# Shaping a nanobody against a DUF2442 protein

A tryptophan sits among the strands of this site, with valine and isoleucine close by, lysines around them and a loop alongside. The target is a DUF2442 domain-containing protein from Chloroflexota, possibly a single domain of it, and the binder is a nanobody.

Target sequence: MVWIVDAKYVKDYQIWLRFNDNTEKIIDFKQKIFSENRRIFMPLKDMEYFKQVFLNRDSDTIQWPNGADIAPETLYGWQPIPVLQREPAM

Starting nanobody: QVQLVQSGGGLVQAGGSLRLSCAASVRGFRILIMGWYRQAPGKQRELVADIILGDTLNYADSGKGRFTISRDNAKNTVYLQMNRLKPEDTAVYYCHAIVLGRDVFDAWGQGTQVTVSS

All structures and outcomes here come from computational prediction, and none has been tested experimentally. Numbering runs sequentially along each chain and follows no antibody scheme. Every swap is in the binder, and each variant is compared with the template, the best design so far.

## 1. Positions 33 and 104

Asparagine in place of Ile33 (CDR1), with isoleucine in place of Val104 (CDR3), is expected to hurt. In the template, Ile33 rests on the target's Val10 and Ile26, and Val104 on its Lys8. The variant cannot be placed reliably. A polar amide may suit that greasy surface poorly, but either swap could be responsible.

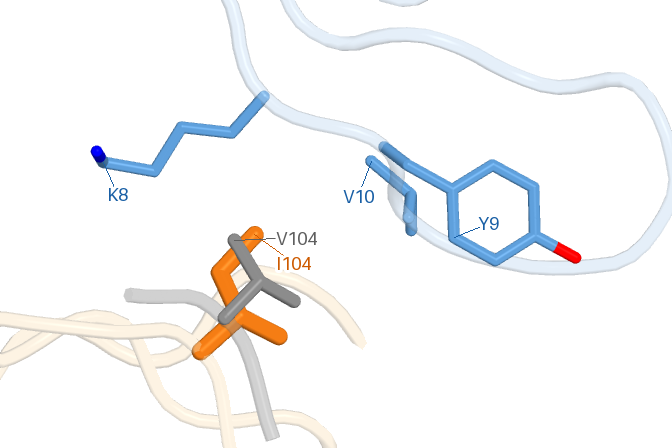
Isoleucine in place of Val104 near target Lys8, Tyr9 and Val10, with the old side chain gray, the new one orange and target residues blue. Each close-up shows one of several predicted models, with close polar atoms joined by dashes; the description keeps to bonds found in a majority of the models.

## 2. Position 52

Predicted affinity increases with tyrosine in place of Ile52 (CDR2). The ring keeps isoleucine's packing against target Ile26 and Ile81 and also reaches Gln14, gaining a hydrogen bond. The binder shifts: its Leu57 meets target Arg86, while its Leu53 leaves target Ile26. This variant becomes the template.

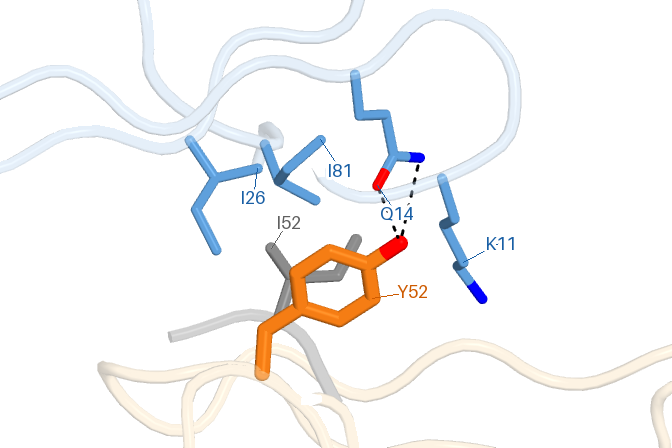
Tyrosine in place of Ile52, with target Gln14, Ile26 and Ile81.

## 3. Position 98

With arginine in place of Ile98 (CDR3), predicted affinity decreases sharply. Isoleucine lies against the target's Val10 and Lys11, whereas the variant has no dependable pose. A positive charge is probably unwelcome beside a valine and a lysine.

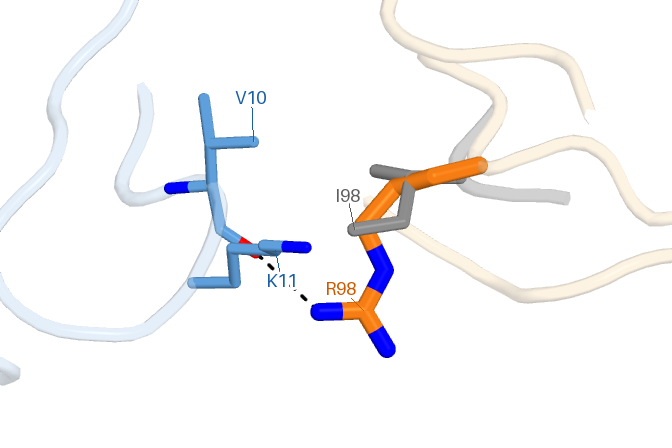
Arginine in place of Ile98, with target Val10 and Lys11.

## 4. Position 50

Proline in place of Asp50 (CDR2) is expected to hurt badly. Aspartate forms a salt bridge with target Lys11, and with proline the model settles on no clear arrangement. Besides removing the charge, proline may distort the backbone.

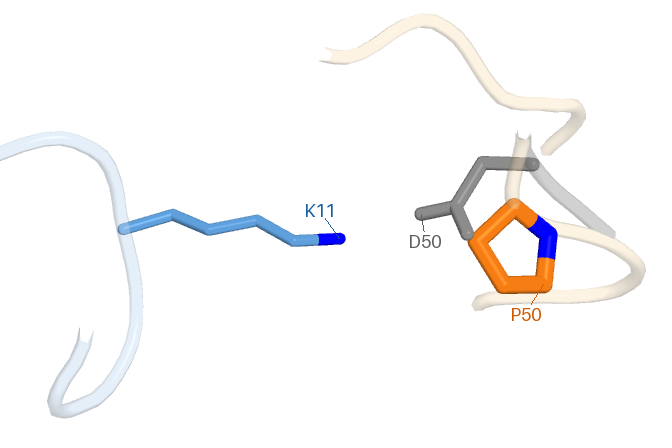
Proline in place of Asp50 near target Lys11, overlaid on the template's pose.

## 5. Positions 52 and 104

This variant has isoleucine in place of Tyr52 and lysine in place of Val104, and predicted affinity decreases steeply. No trustworthy pose emerges. Isoleucine cannot make tyrosine's hydrogen bond to target Gln14, and lysine brings a like charge toward target Lys8. Both may contribute.

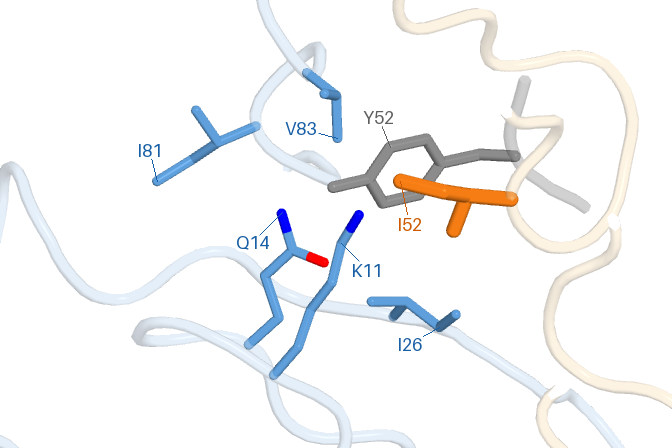
Isoleucine in place of Tyr52, with target Gln14, Ile26 and Ile81.

## 6. Position 100

Tyrosine in place of Leu100 (CDR3) is expected to hurt. Like leucine, it leans on the target's Trp16, and it adds packing on Lys8 and a hydrogen bond to Asp6. However, binder Arg102 loses its backbone hydrogen bond to target Lys8, and binder Leu57 leaves target Arg86. Local gains may be outweighed elsewhere.

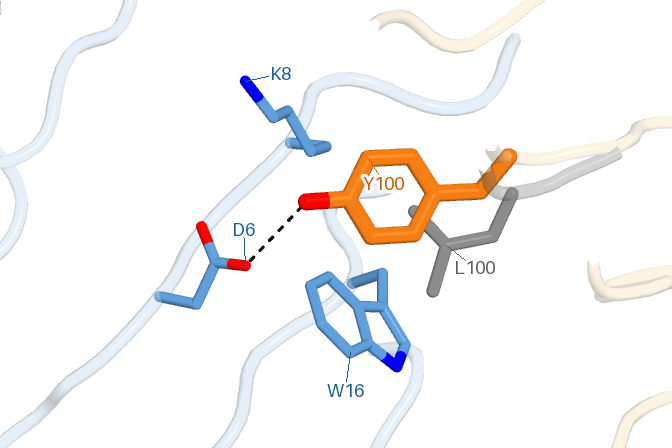
Tyrosine in place of Leu100, with target Asp6, Lys8 and Trp16.

## 7. Positions 30 and 56

Lysine in place of Arg30 (CDR1), together with glycine in place of Thr56 (CDR2), is expected to help. Lysine preserves the salt bridge to target Glu24 and now packs against it too. Threonine only grazes target Ile81 and Pro82, and glycine only Pro82. Binder Leu57 moves from target Arg86 to Leu84, and binder Arg102 loses its backbone hydrogen bond. Neither swap can be credited alone, and both enter the template.

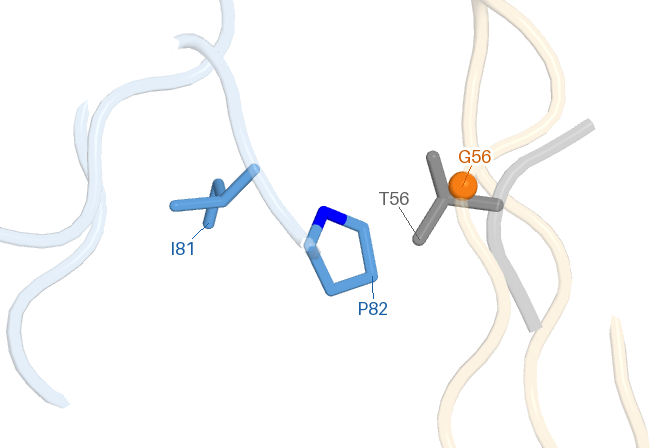
Glycine in place of Thr56, with target Ile81 and Pro82.

## 8. Position 52

Predicted affinity decreases with phenylalanine in place of Tyr52. The ring still covers target Gln14, Ile26 and Ile81, but the hydrogen bond to Gln14 and the packing on Pro82 disappear. The pose shifts, and binder Leu57 leaves target Leu84. Since the side chains differ only by a hydroxyl, that group appears to matter.

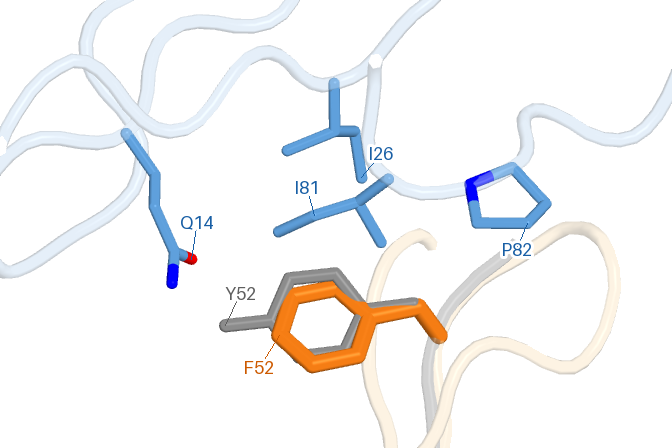
Phenylalanine in place of Tyr52 near target Gln14, Ile26, Ile81 and Pro82, with the template overlaid on the new pose.

## 9. Position 98

With tyrosine in place of Ile98, predicted affinity increases. Both side chains lie on the target's Val10 and Lys11, but a broad, uncharged ring may cover them better. Binder Arg102 regains its backbone hydrogen bond to target Lys8, and binder Val104 reaches target Val10, though binder Leu57 leaves target Leu84. Tyr98 is carried forward.

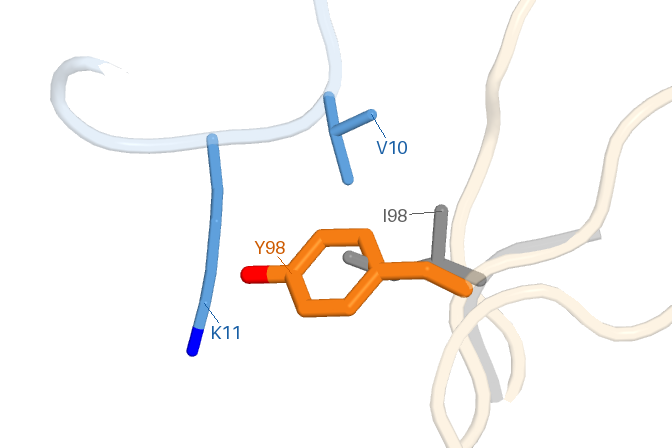
Tyrosine in place of Ile98, with target Val10 and Lys11.

## 10. Position 50

Tyrosine in place of Asp50 is expected to hurt considerably. The salt bridge to target Lys11 goes, and the binder adopts a different pose, with the ring against target Pro82 and Leu84. The original arrangement may lack room for it.

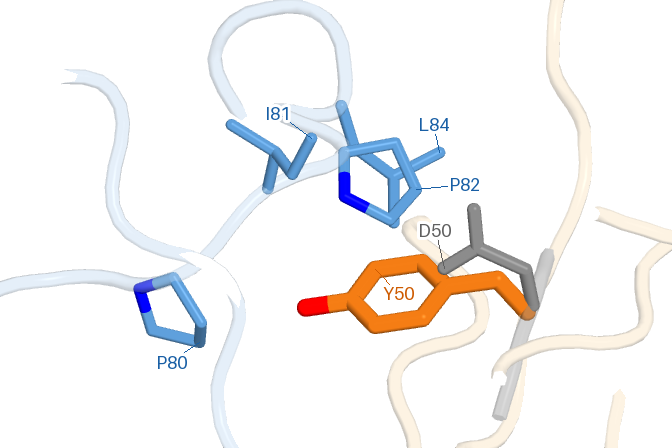
Tyrosine in place of Asp50 near target Pro82 and Leu84, with the template overlaid on the new pose.

## 11. Position 58

Serine in place of Asn58 (CDR2) decreases predicted affinity. Neither side chain touches the target consistently, so the contacts leave this unexplained.

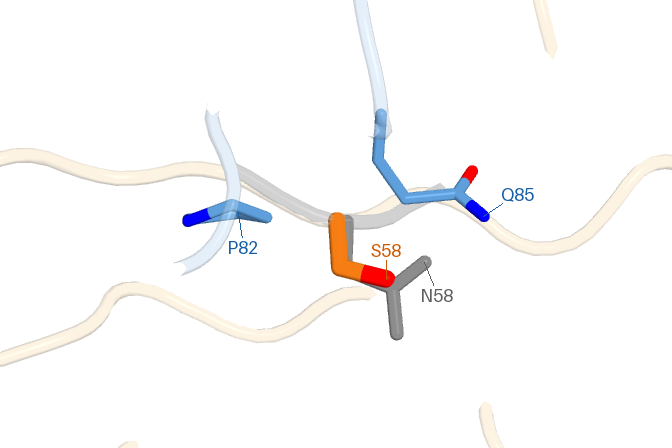
Serine in place of Asn58, with target Pro82 and Gln85.

## 12. Position 55

Arginine in place of Asp55 (CDR2) brings a large decrease in predicted affinity. Aspartate has no lasting target contact, and arginine merely brushes target Asn22 and Glu24. The binder shifts, its Lys30 losing packing on target Glu24 and its Ile33 on target Lys11. That displacement may be the cost.

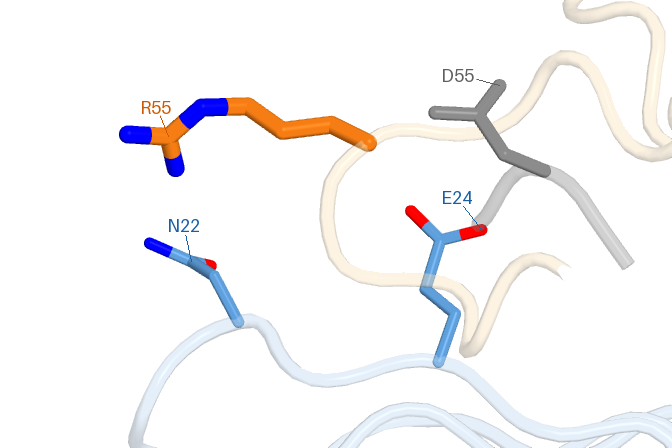
Arginine in place of Asp55 near target Asn22 and Glu24, with the template overlaid on the new pose.

## 13. Position 56

Asparagine in place of Gly56 leaves predicted affinity essentially unchanged. Glycine skims target Ile81, and asparagine skims Pro80 through Pro82. Binder Asp50 loses its salt bridge to target Lys11 without evident penalty, suggesting that the bridge alone does not explain the results at position 50. The template keeps glycine.

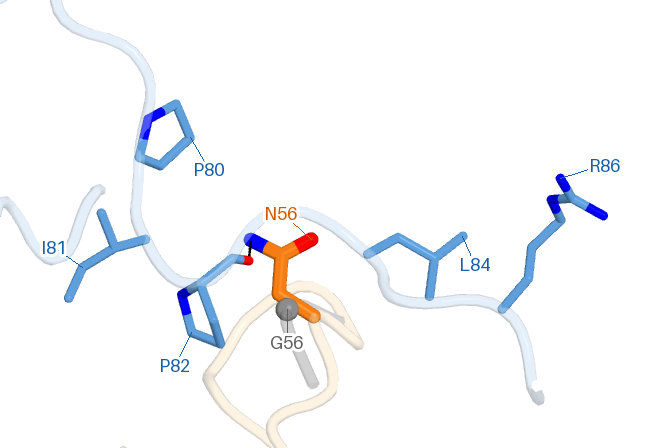
Asparagine in place of Gly56, with target Pro80, Ile81 and Pro82.

## 14. Positions 53 and 98

Predicted affinity holds about level with isoleucine in place of Leu53 (CDR2) and tryptophan in place of Tyr98. Isoleucine keeps the contact with target Glu24 and adds Ile26, while tryptophan covers target Val10 and Lys11 as tyrosine does. Binder Asp50 loses its salt bridge, and binder Arg102 and Asp103 lose their polar links to target Lys8. Gains and losses may cancel, and neither swap is kept.

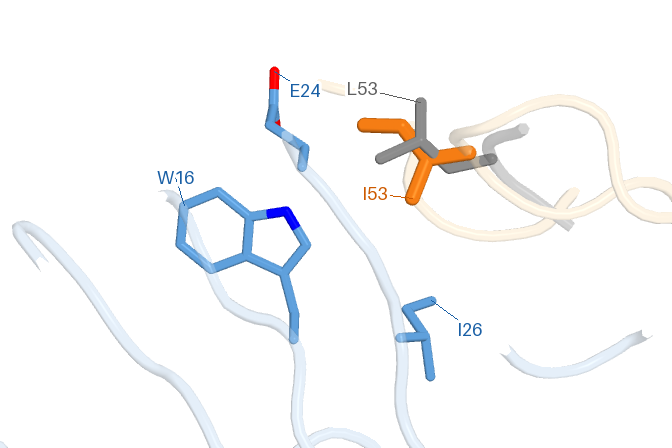
Isoleucine in place of Leu53, with target Trp16, Glu24 and Ile26.

## 15. Positions 55 and 56

Lysine in place of Asp55, with tyrosine in place of Gly56, is expected to help. Neither makes an obviously favorable contact: lysine sits near the like-charged target Arg86, and tyrosine trades glycine's light touch on target Ile81 for one on Leu84 through Arg86.

The benefit may come through their neighbors. Binder Leu53 gains target Lys25 and Ile26, and binder Leu57 gains target Glu87, although the binder's Ile33 and Asp50 both let go of target Lys11. The swaps join the template together, their separate effects unknown.

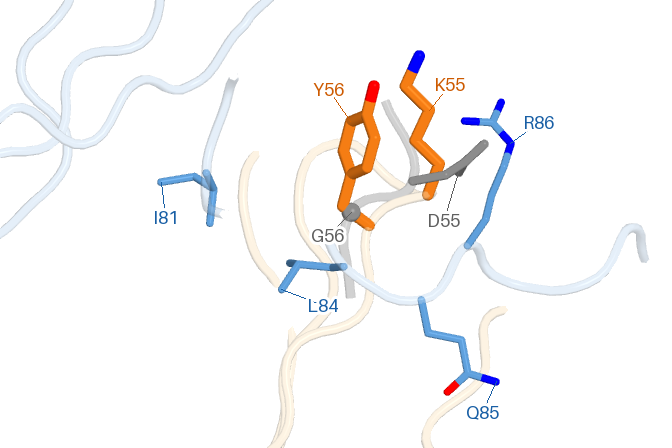
Lysine in place of Asp55 and tyrosine in place of Gly56, with target Leu84, Gln85 and Arg86.

## 16. Position 53

With aspartate in place of Leu53, predicted affinity decreases greatly. Leucine spans the target's Glu24, Lys25 and Ile26, while the variant's placement is uncertain. Aspartate probably both forfeits that nonpolar packing and repels Glu24.

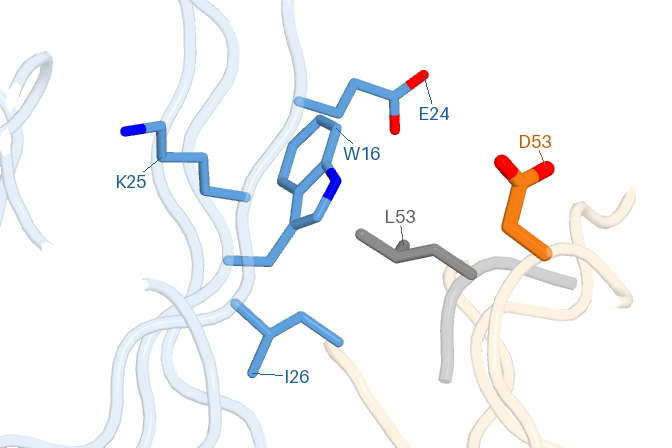
Aspartate in place of Leu53 near target Glu24, Lys25 and Ile26, overlaid on the template's pose.

## 17. Position 57

Glycine in place of Leu57 (CDR2) is expected to hurt. Leucine lies along the target's Gln85, Arg86 and Glu87, its backbone hydrogen-bonded to that of Gln85. Glycine retains only a faint contact with Gln85, suggesting that the side chain helps hold the backbones together.

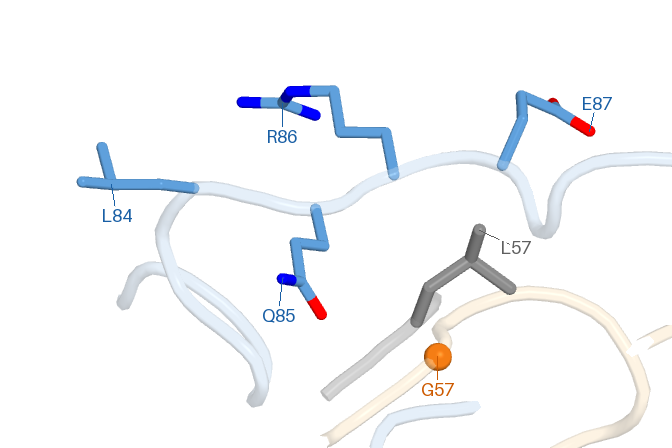
Glycine in place of Leu57, with target Gln85, Arg86 and Glu87.

## What this target wants

The best design is variant 15, which differs from the start by Lys30, Tyr52, Lys55, Tyr56 and Tyr98. Its interface is confidently modelled, and its predicted affinity is far higher than the start's.

Final nanobody: QVQLVQSGGGLVQAGGSLRLSCAASVRGFKILIMGWYRQAPGKQRELVADIYLGKYLNYADSGKGRFTISRDNAKNTVYLQMNRLKPEDTAVYYCHAYVLGRDVFDAWGQGTQVTVSS

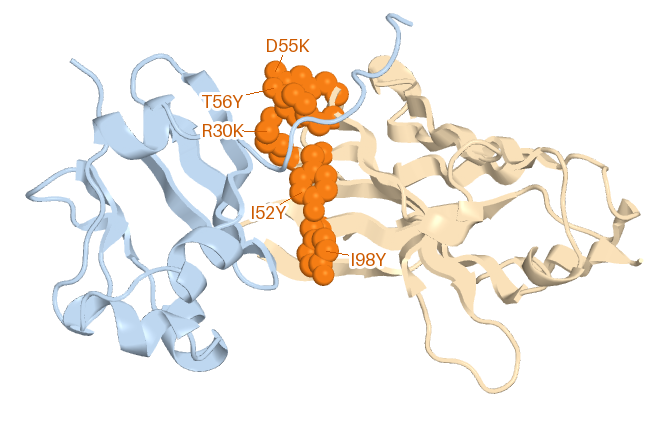
The whole final complex, with the target pale blue, the binder pale orange and side chains that differ from the start as orange spheres.

The predictions favor uncharged packing across the target's strands. Binder position 52 prefers tyrosine, with its ring on target Ile26 and Ile81 and its hydroxyl toward Gln14. Position 98 suits an aromatic ring over target Val10 and Lys11, and position 53 a branched nonpolar side chain beside target Glu24 and Ile26. The binder's Leu32 and Leu100 cover target Trp16, its Ile33 meets target Ile26, and its Leu57 holds the target loop around Gln85.

Polar contacts complete the modelled interface: a positive side chain at binder position 30 pairs with target Glu24, while the binder's Asp103 and the backbone of its Arg102 engage target Lys8. Asp50 and Asn58 are best retained, for less clear reasons, and Lys55 and Tyr56 are supported only as a pair.

The predictions argue against aspartate at 53, arginine at 98 or 55, proline or tyrosine at 50, tyrosine at 100, and removing either the hydroxyl at 52 or the side chain at 57.